A nanobody against an Enterococcus XRE family transcriptional regulator

This site poses a mixed chemical problem. Its helices offer a small greasy patch edged by acidic and polar side chains, while the neighbouring loops are rich in glycine, serine and lysine. A binder has to cover the greasy part and also meet the charges and hydrogen-bonding groups around it. The target is an XRE family transcriptional regulator from Enterococcus, possibly one domain of it, and the binder is a nanobody. Structures and binding effects alike were computed by a structure prediction model that scored the interface; nothing was measured, and whether any design really binds is unknown.

Target sequence: MFNLLFTKKLRSKRSLEVREESKCKMVFDREKMLAHANEVLMSSLKGTELAKIMNMNVNQFYDYRNGSKKIEKARLETLIKFEKAYVYMLDKQKRTID

Starting nanobody: QVQLVESGGGLVQAGGSLRLSCAASGSTGGLVRMGWYRQAPGKERELVAAIGLPNGDAYYADSVKGRFTISRDNAKNTVYLQMNSLKPEDTAVYYCAALDADTYELYWGQGTQVTVSS

A model of the two together, with the target as the first chain:
């Protein structure tokens, strides 16, 4: 039996309360963003739901999920949309586990 | 409903190779994406490689790029993971996963152990 062990705490909100830590830059790591995007593509969440969260055309999302579009060639703007979906996915997984 | 059967795991020396197979059976017509996850003791499960079934586009985790190759045989409903230049840190239980986009279900195999000795 696999529990959804992908849940991780996202702690970005706390960094906004300390101005000195606002200089602790989030490093945009393309490889990490690609890993997160591929987790979204492998998830059991509905494509219509994810596309809405991402503000992405649903057919564009399905093209990534079925491999017609290469996520590895996606622009940063697109990967940021997948990061939003990734955070959404983690939140849904926490509620499912609880 | 889909059943996934993994095979090909085992014990291998560092630098060696293994080929994992994942055969899907049942109502497979809605499967659009398959992949391999792995989980080492005390670590979180991680996505290793994934492939889009209609078009064959592949993703690899950075830790396995250039060493692992995912491929598909749609006629056999089977996905393979060729693992070359294996390292002790590749030791884990490897799980096949398959996504059905018609039912929005993610199916999992029972896992196959890969052990790489130094």

Residues are numbered sequentially along each chain. In the starting model, binder R33 in CDR1 hydrogen-bonded to target N38 and lay against L41 and M42. Y59, at the end of CDR2, covered target L34, A35 and N38. The rest of CDR2 ran along the target loop from N66 to K70, and CDR3 reached K46 through Y104. Each design below was built on the best one so far, called the parent.

The first design carried D57N in CDR2. D57 lay against target K70 but also sat near E72, another acid. The swap is expected to enhance affinity, and N57 was carried forward. The asparagine kept the contact with K70, and its side chain hydrogen-bonded to the backbone of G67. Removing a negative charge that faced E72 probably helped.

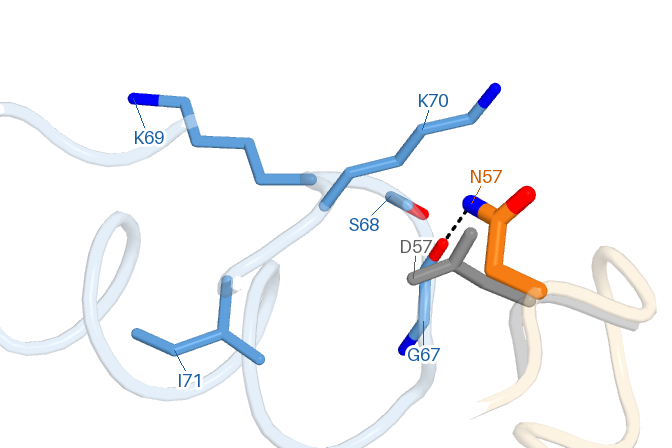
D57N in close-up, with the old side chain in gray, the new one in orange and target residues G67, S68, K69, K70 and I71 in blue. These views use one predicted model apiece and draw its polar contacts as dashes; the description keeps to bonds found in a majority of the models.

Next came G52V, also in CDR2, where the parent's glycine only grazed target N66 and G67. The modelled interaction got weaker, so G52 stayed. V52 made no more of those two residues than glycine had, while R33 lost its hydrogen bond to N38, P54 its contact with N66 and N55 its contact with G67. The bulkier side chain may have disturbed its neighbours without paying for it.

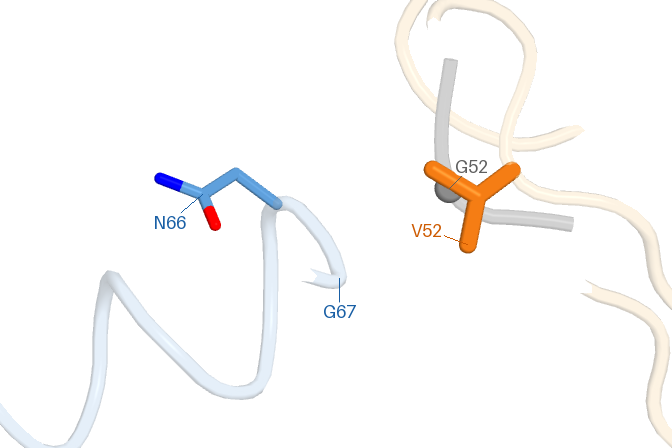
G52V in close-up, with target residues N66 and G67.

In CDR3, Y104N replaced a large aromatic residue that lay against target K46. This swap is expected to enhance affinity strongly, and N104 joined the parent. The asparagine still touched K46, L106 gained M42, and N55 lost S68. These contacts do not account for so large a gain; a smaller polar side chain may simply suit this polar, lysine-bearing stretch better.

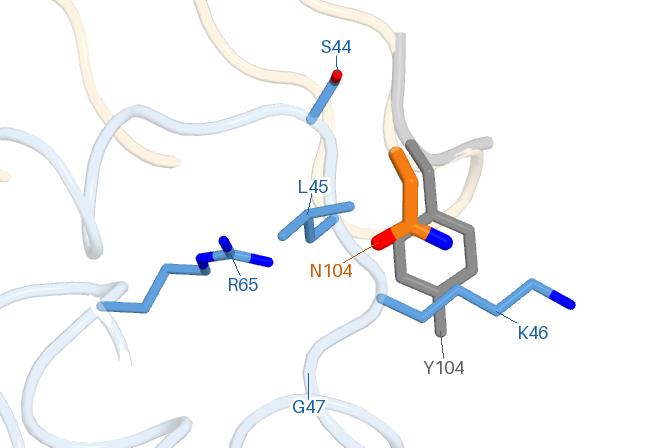
Y104N in close-up, with target residues S44, L45, K46, G47 and R65.

The same position was then changed by N104L, which put a greasy side chain where the parent's asparagine met K46. The predicted interaction became far weaker, and N104 was kept. L104 touched both S44 and K46, so contact itself was not missing. Leucine, however, cannot hydrogen-bond through its side chain, a likely handicap in polar surroundings. Elsewhere Y37 exchanged its contact with M42 for a hydrogen bond to E39.

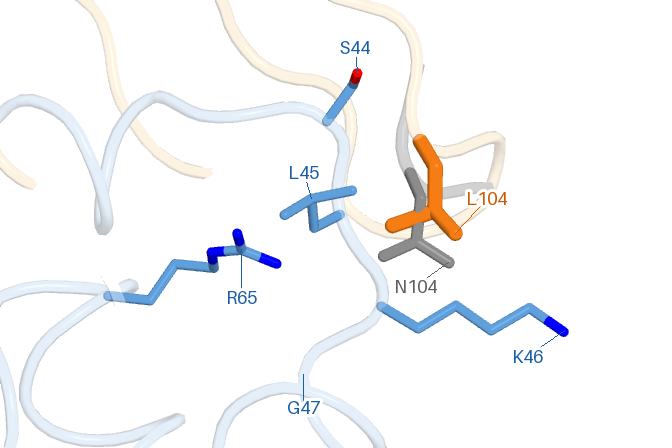
N104L in close-up, with target residues S44, L45, K46, G47 and R65.

Two swaps were made together in the following design, M34A in CDR1 and P54K in CDR2. M34 had only a marginal contact with target M42, while P54 rested on N66. Affinity is expected to improve, and both swaps were carried forward. K54 stayed against N66, and the backbones of L53 and K54 now hydrogen-bonded with the backbone of N66. Because these bonds run through the backbone, lysine's charge is not their obvious source. The two swaps were never separated, so the gain cannot be assigned to either.

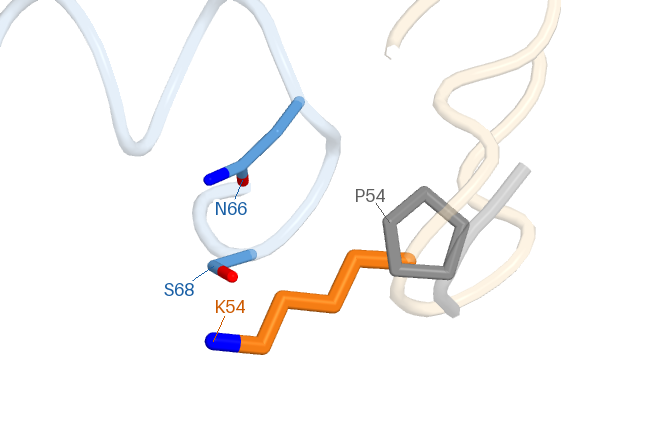
P54K in close-up, from the design that also carried M34A, with target residues N66 and S68.

V32I and D102A were paired next. In the parent, V32 of CDR1 touched target N66, and D102 of CDR3 had no steady contact with the target. The prediction was essentially unchanged, and neither swap was kept. I32 reached R65 as well as N66, but N55 lost its contact with G67. Isoleucine is only slightly larger than valine, which fits a small effect.

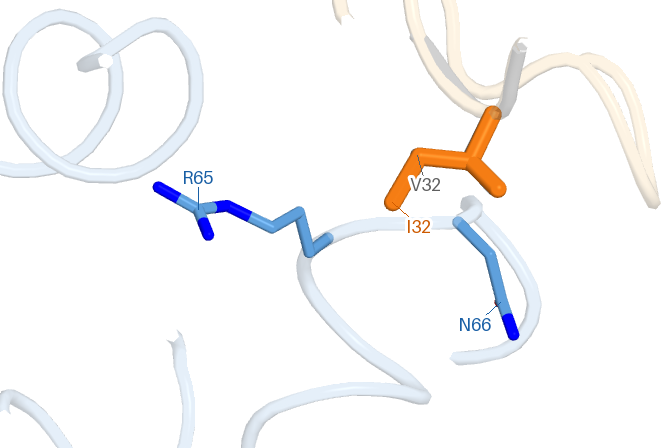
V32I in close-up, from the design that also carried D102A, with target residues R65 and N66.

V32I returned alongside N104E, which put an acid where asparagine met K46. This pair is expected to reduce affinity, and the parent stood. On paper E104 looked well placed, with a salt bridge to R65 and hydrogen bonds to Y62 and the backbone of G47, yet those contacts did not bring a better prediction. One possibility is that the charged group lost more by shedding water than it regained.

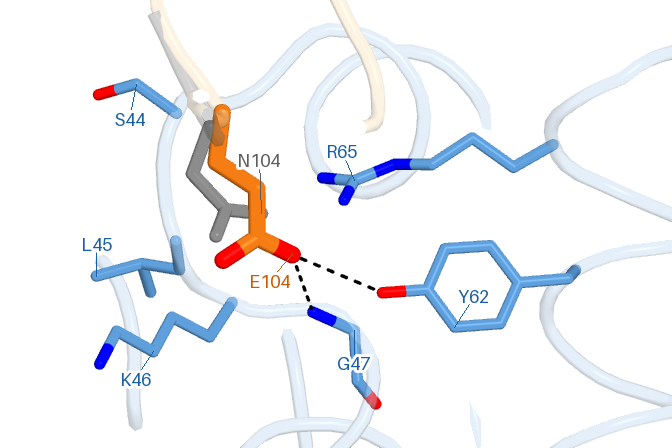
N104E in close-up, from the design that also carried V32I, with target residues S44, L45, K46, G47, Y62 and R65.

R33T tested the arginine in CDR1. In the parent, R33 hydrogen-bonded to target N38 and to the backbones of Y64 and R65, and lay against L41 and M42. The predicted interaction weakened severely, so R33 remained. The model no longer placed T33 with confidence, and its contacts cannot be read. Threonine is much shorter and carries no charge, so it probably could not cover the same ground.

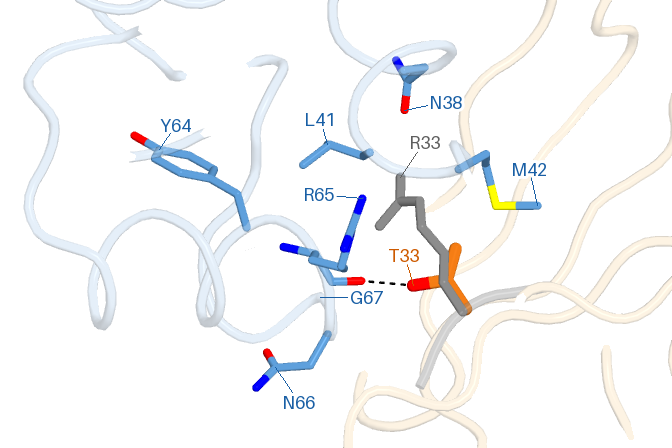
R33T in close-up, with target residues N38, L41, M42, Y64, R65, N66 and G67.

The next design joined D102A, at a position without steady target contact, to N104E, again replacing the asparagine beside K46. The modelled interaction got weaker, and the parent was retained. E104 again formed the salt bridge with R65 and the hydrogen bonds to Y62 and the backbone of G47. Meanwhile R33 lost its bond to N38, and L53 and K54 lost their backbone bonds with N66, which may have cancelled the new contacts.

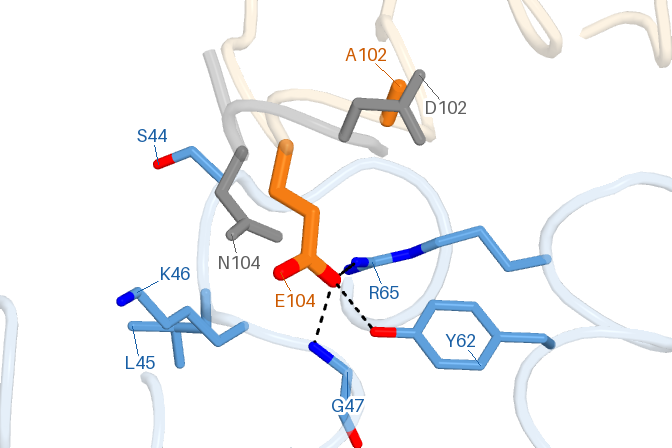
N104E in close-up, from the design that also carried D102A, with target residues S44, L45, K46, G47, Y62 and R65.

N104E was also combined with E105A, which trimmed a neighbouring CDR3 acid that had no steady contact with the target. Lower affinity is expected here too, and neither swap was adopted. E104 made its familiar set of polar contacts, A105 made none, and R33 again lost N38. Taking away one nearby negative charge did not make the glutamate favorable.

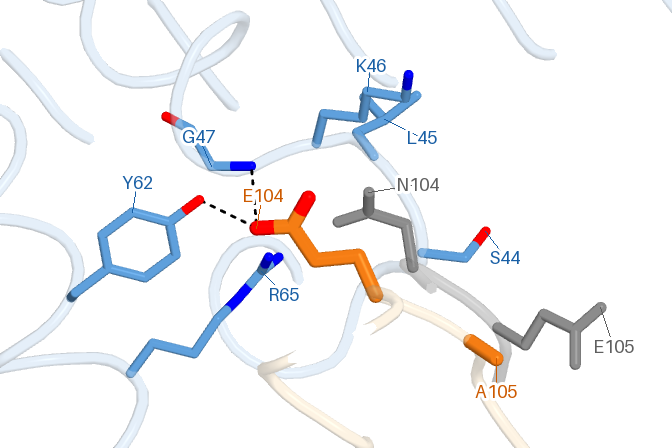
N104E in close-up, from the design that also carried E105A, with target residues S44, L45, K46, G47, Y62 and R65.

Y59D and L99P were introduced together. Y59 covered target L34, A35 and N38, and L99 of CDR3 lay against R65. The pair is expected to reduce affinity greatly, and the parent was unchanged. D59 kept only N38 and came close to E72, an unfavorable meeting of like charges, while P99 moved to M42. The exposed greasy patch is a plausible cause, but this design cannot divide the loss between the two swaps.

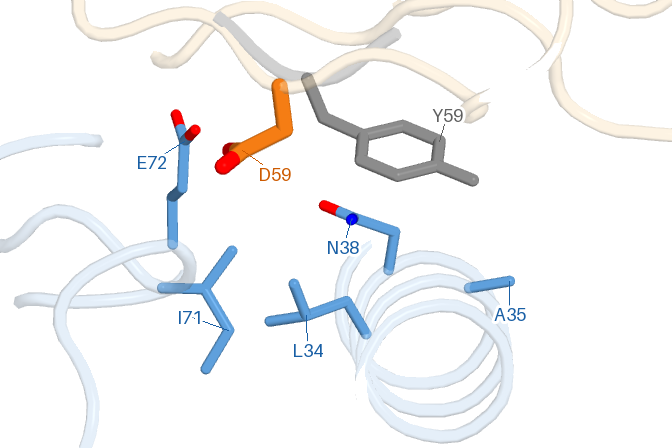
Y59D in close-up, from the design that also carried L99P, with target residues L34, A35, N38, I71 and E72.

V32Q and N104D followed as a pair, at the CDR1 residue touching N66 and the CDR3 residue touching K46. The modelled interaction was weaker, and both parent residues stayed. Q32 still met N66. D104 formed a salt bridge with R65 and hydrogen bonds to Y62 and the backbone of G47, but R33 lost N38 and the backbone bonds with N66 disappeared. The share of each swap is unknown.

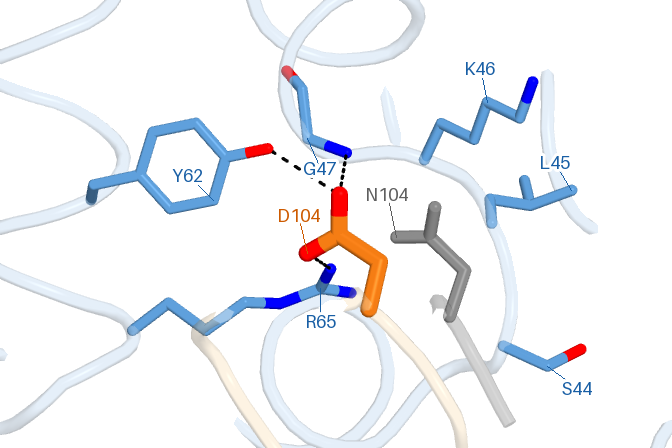
N104D in close-up, from the design that also carried V32Q, with target residues S44, L45, K46, G47, Y62 and R65.

V32I was then made alone, at the valine resting on N66. It left the prediction about where it was, and V32 was kept. I32 again added R65 while N55 gave up G67. With this swap nearly neutral by itself, the earlier loss with V32I and N104E points mainly to the glutamate.

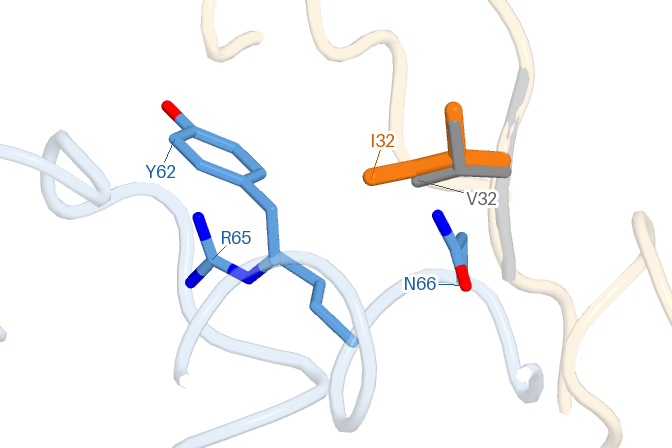
V32I in close-up, made alone, with target residues Y62, R65 and N66.

G52P revisited the CDR2 glycine that skimmed N66 and G67. No real change in affinity is expected, and G52 stayed. P52 settled against G67, and N57 gained a hydrogen bond to E72, but R33 lost N38 and the backbone bonds with N66 were gone. Gains and losses may roughly have balanced.

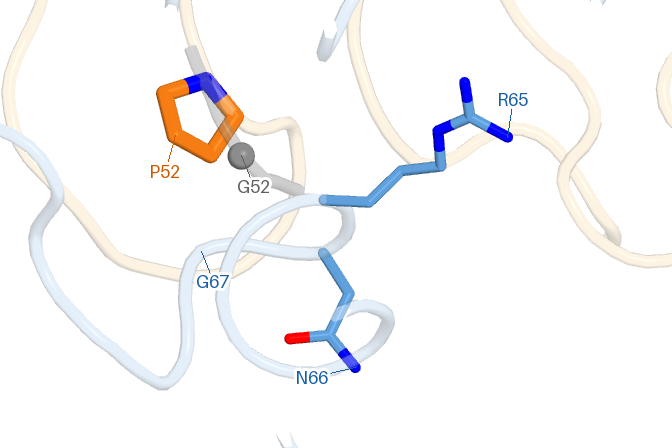
G52P in close-up, with target residues R65, N66 and G67.

R33K kept the positive charge at the position that bonded to N38 and the backbones of Y64 and R65. The predicted interaction was far weaker, and the arginine was retained. K33 still lay against L41 and M42, and touched R65, but made none of the arginine's hydrogen bonds. Charge and greasy contact alone were apparently not enough.

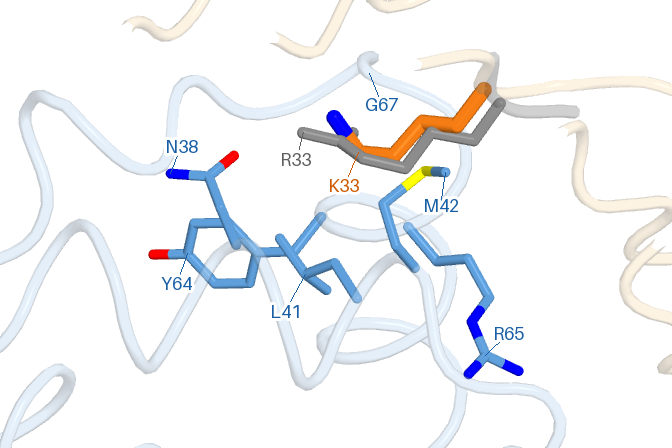
R33K in close-up, with target residues N38, L41, M42, Y64, R65 and G67.

Y59K replaced, on its own, the tyrosine covering L34, A35 and N38. A large loss of affinity is expected, and Y59 stayed. The model gave K59 no dependable position. Lysine lacks the aromatic ring, which probably matters against this greasy patch.

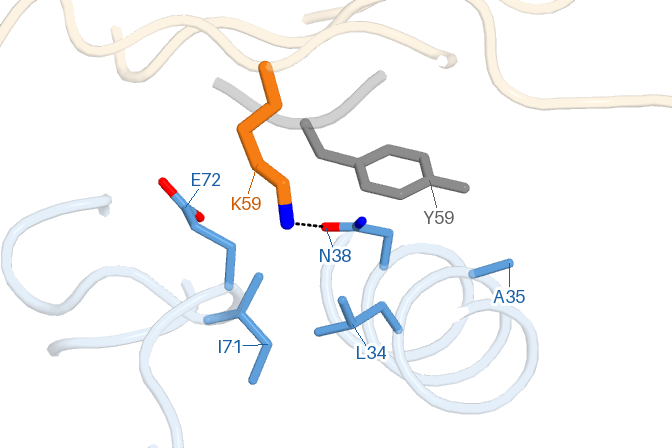
Y59K in close-up, with target residues L34, A35, N38, I71 and E72.

The best design overall therefore carried M34A, P54K, D57N and Y104N, and its predicted affinity is far above that of the starting nanobody.

Best design: QVQLVESGGGLVQAGGSLRLSCAASGSTGGLVRAGWYRQAPGKERELVAAIGLKNGNAYYADSVKGRFTISRDNAKNTVYLQMNSLKPEDTAVYYCAALDADTNELYWGQGTQVTVSS

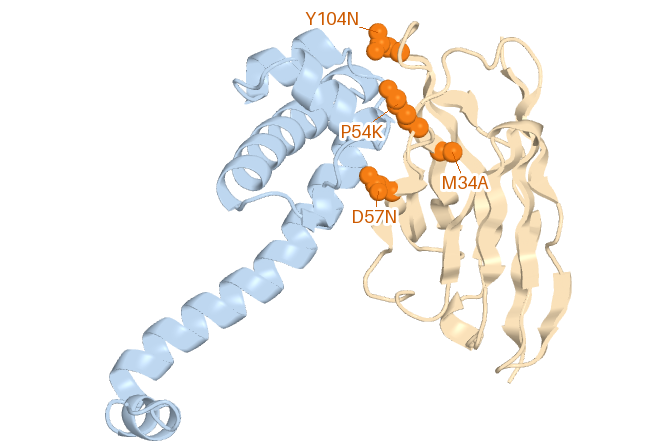
The whole complex, with the target in pale blue, the binder in pale orange and the side chains that differ from the start as orange spheres.

The predictions favor a binder that holds this target at two main anchors. Position 33 wants arginine, which can hydrogen-bond to N38 and the backbones of Y64 and R65 while lying against L41 and M42; neither threonine nor lysine sufficed. Position 59 wants tyrosine over L34, A35 and N38; lysine alone was heavily penalized, and aspartate fared as badly, though alongside L99P. Beside K46, position 104 favors a compact, neutral, polar asparagine. Tyrosine and leucine were much poorer, and acids scored worse in every combination tried, despite their salt bridge to R65. Near E72, position 57 favors neutral asparagine over aspartate. At position 54, lysine against N66 is promising, but its benefit was never separated from M34A. Position 32 tolerates valine or isoleucine, and position 52 accepts glycine or proline better than valine. Above all, the predictions advise against trading the arginine or tyrosine anchor away, and against judging a swap by its number of new polar contacts alone.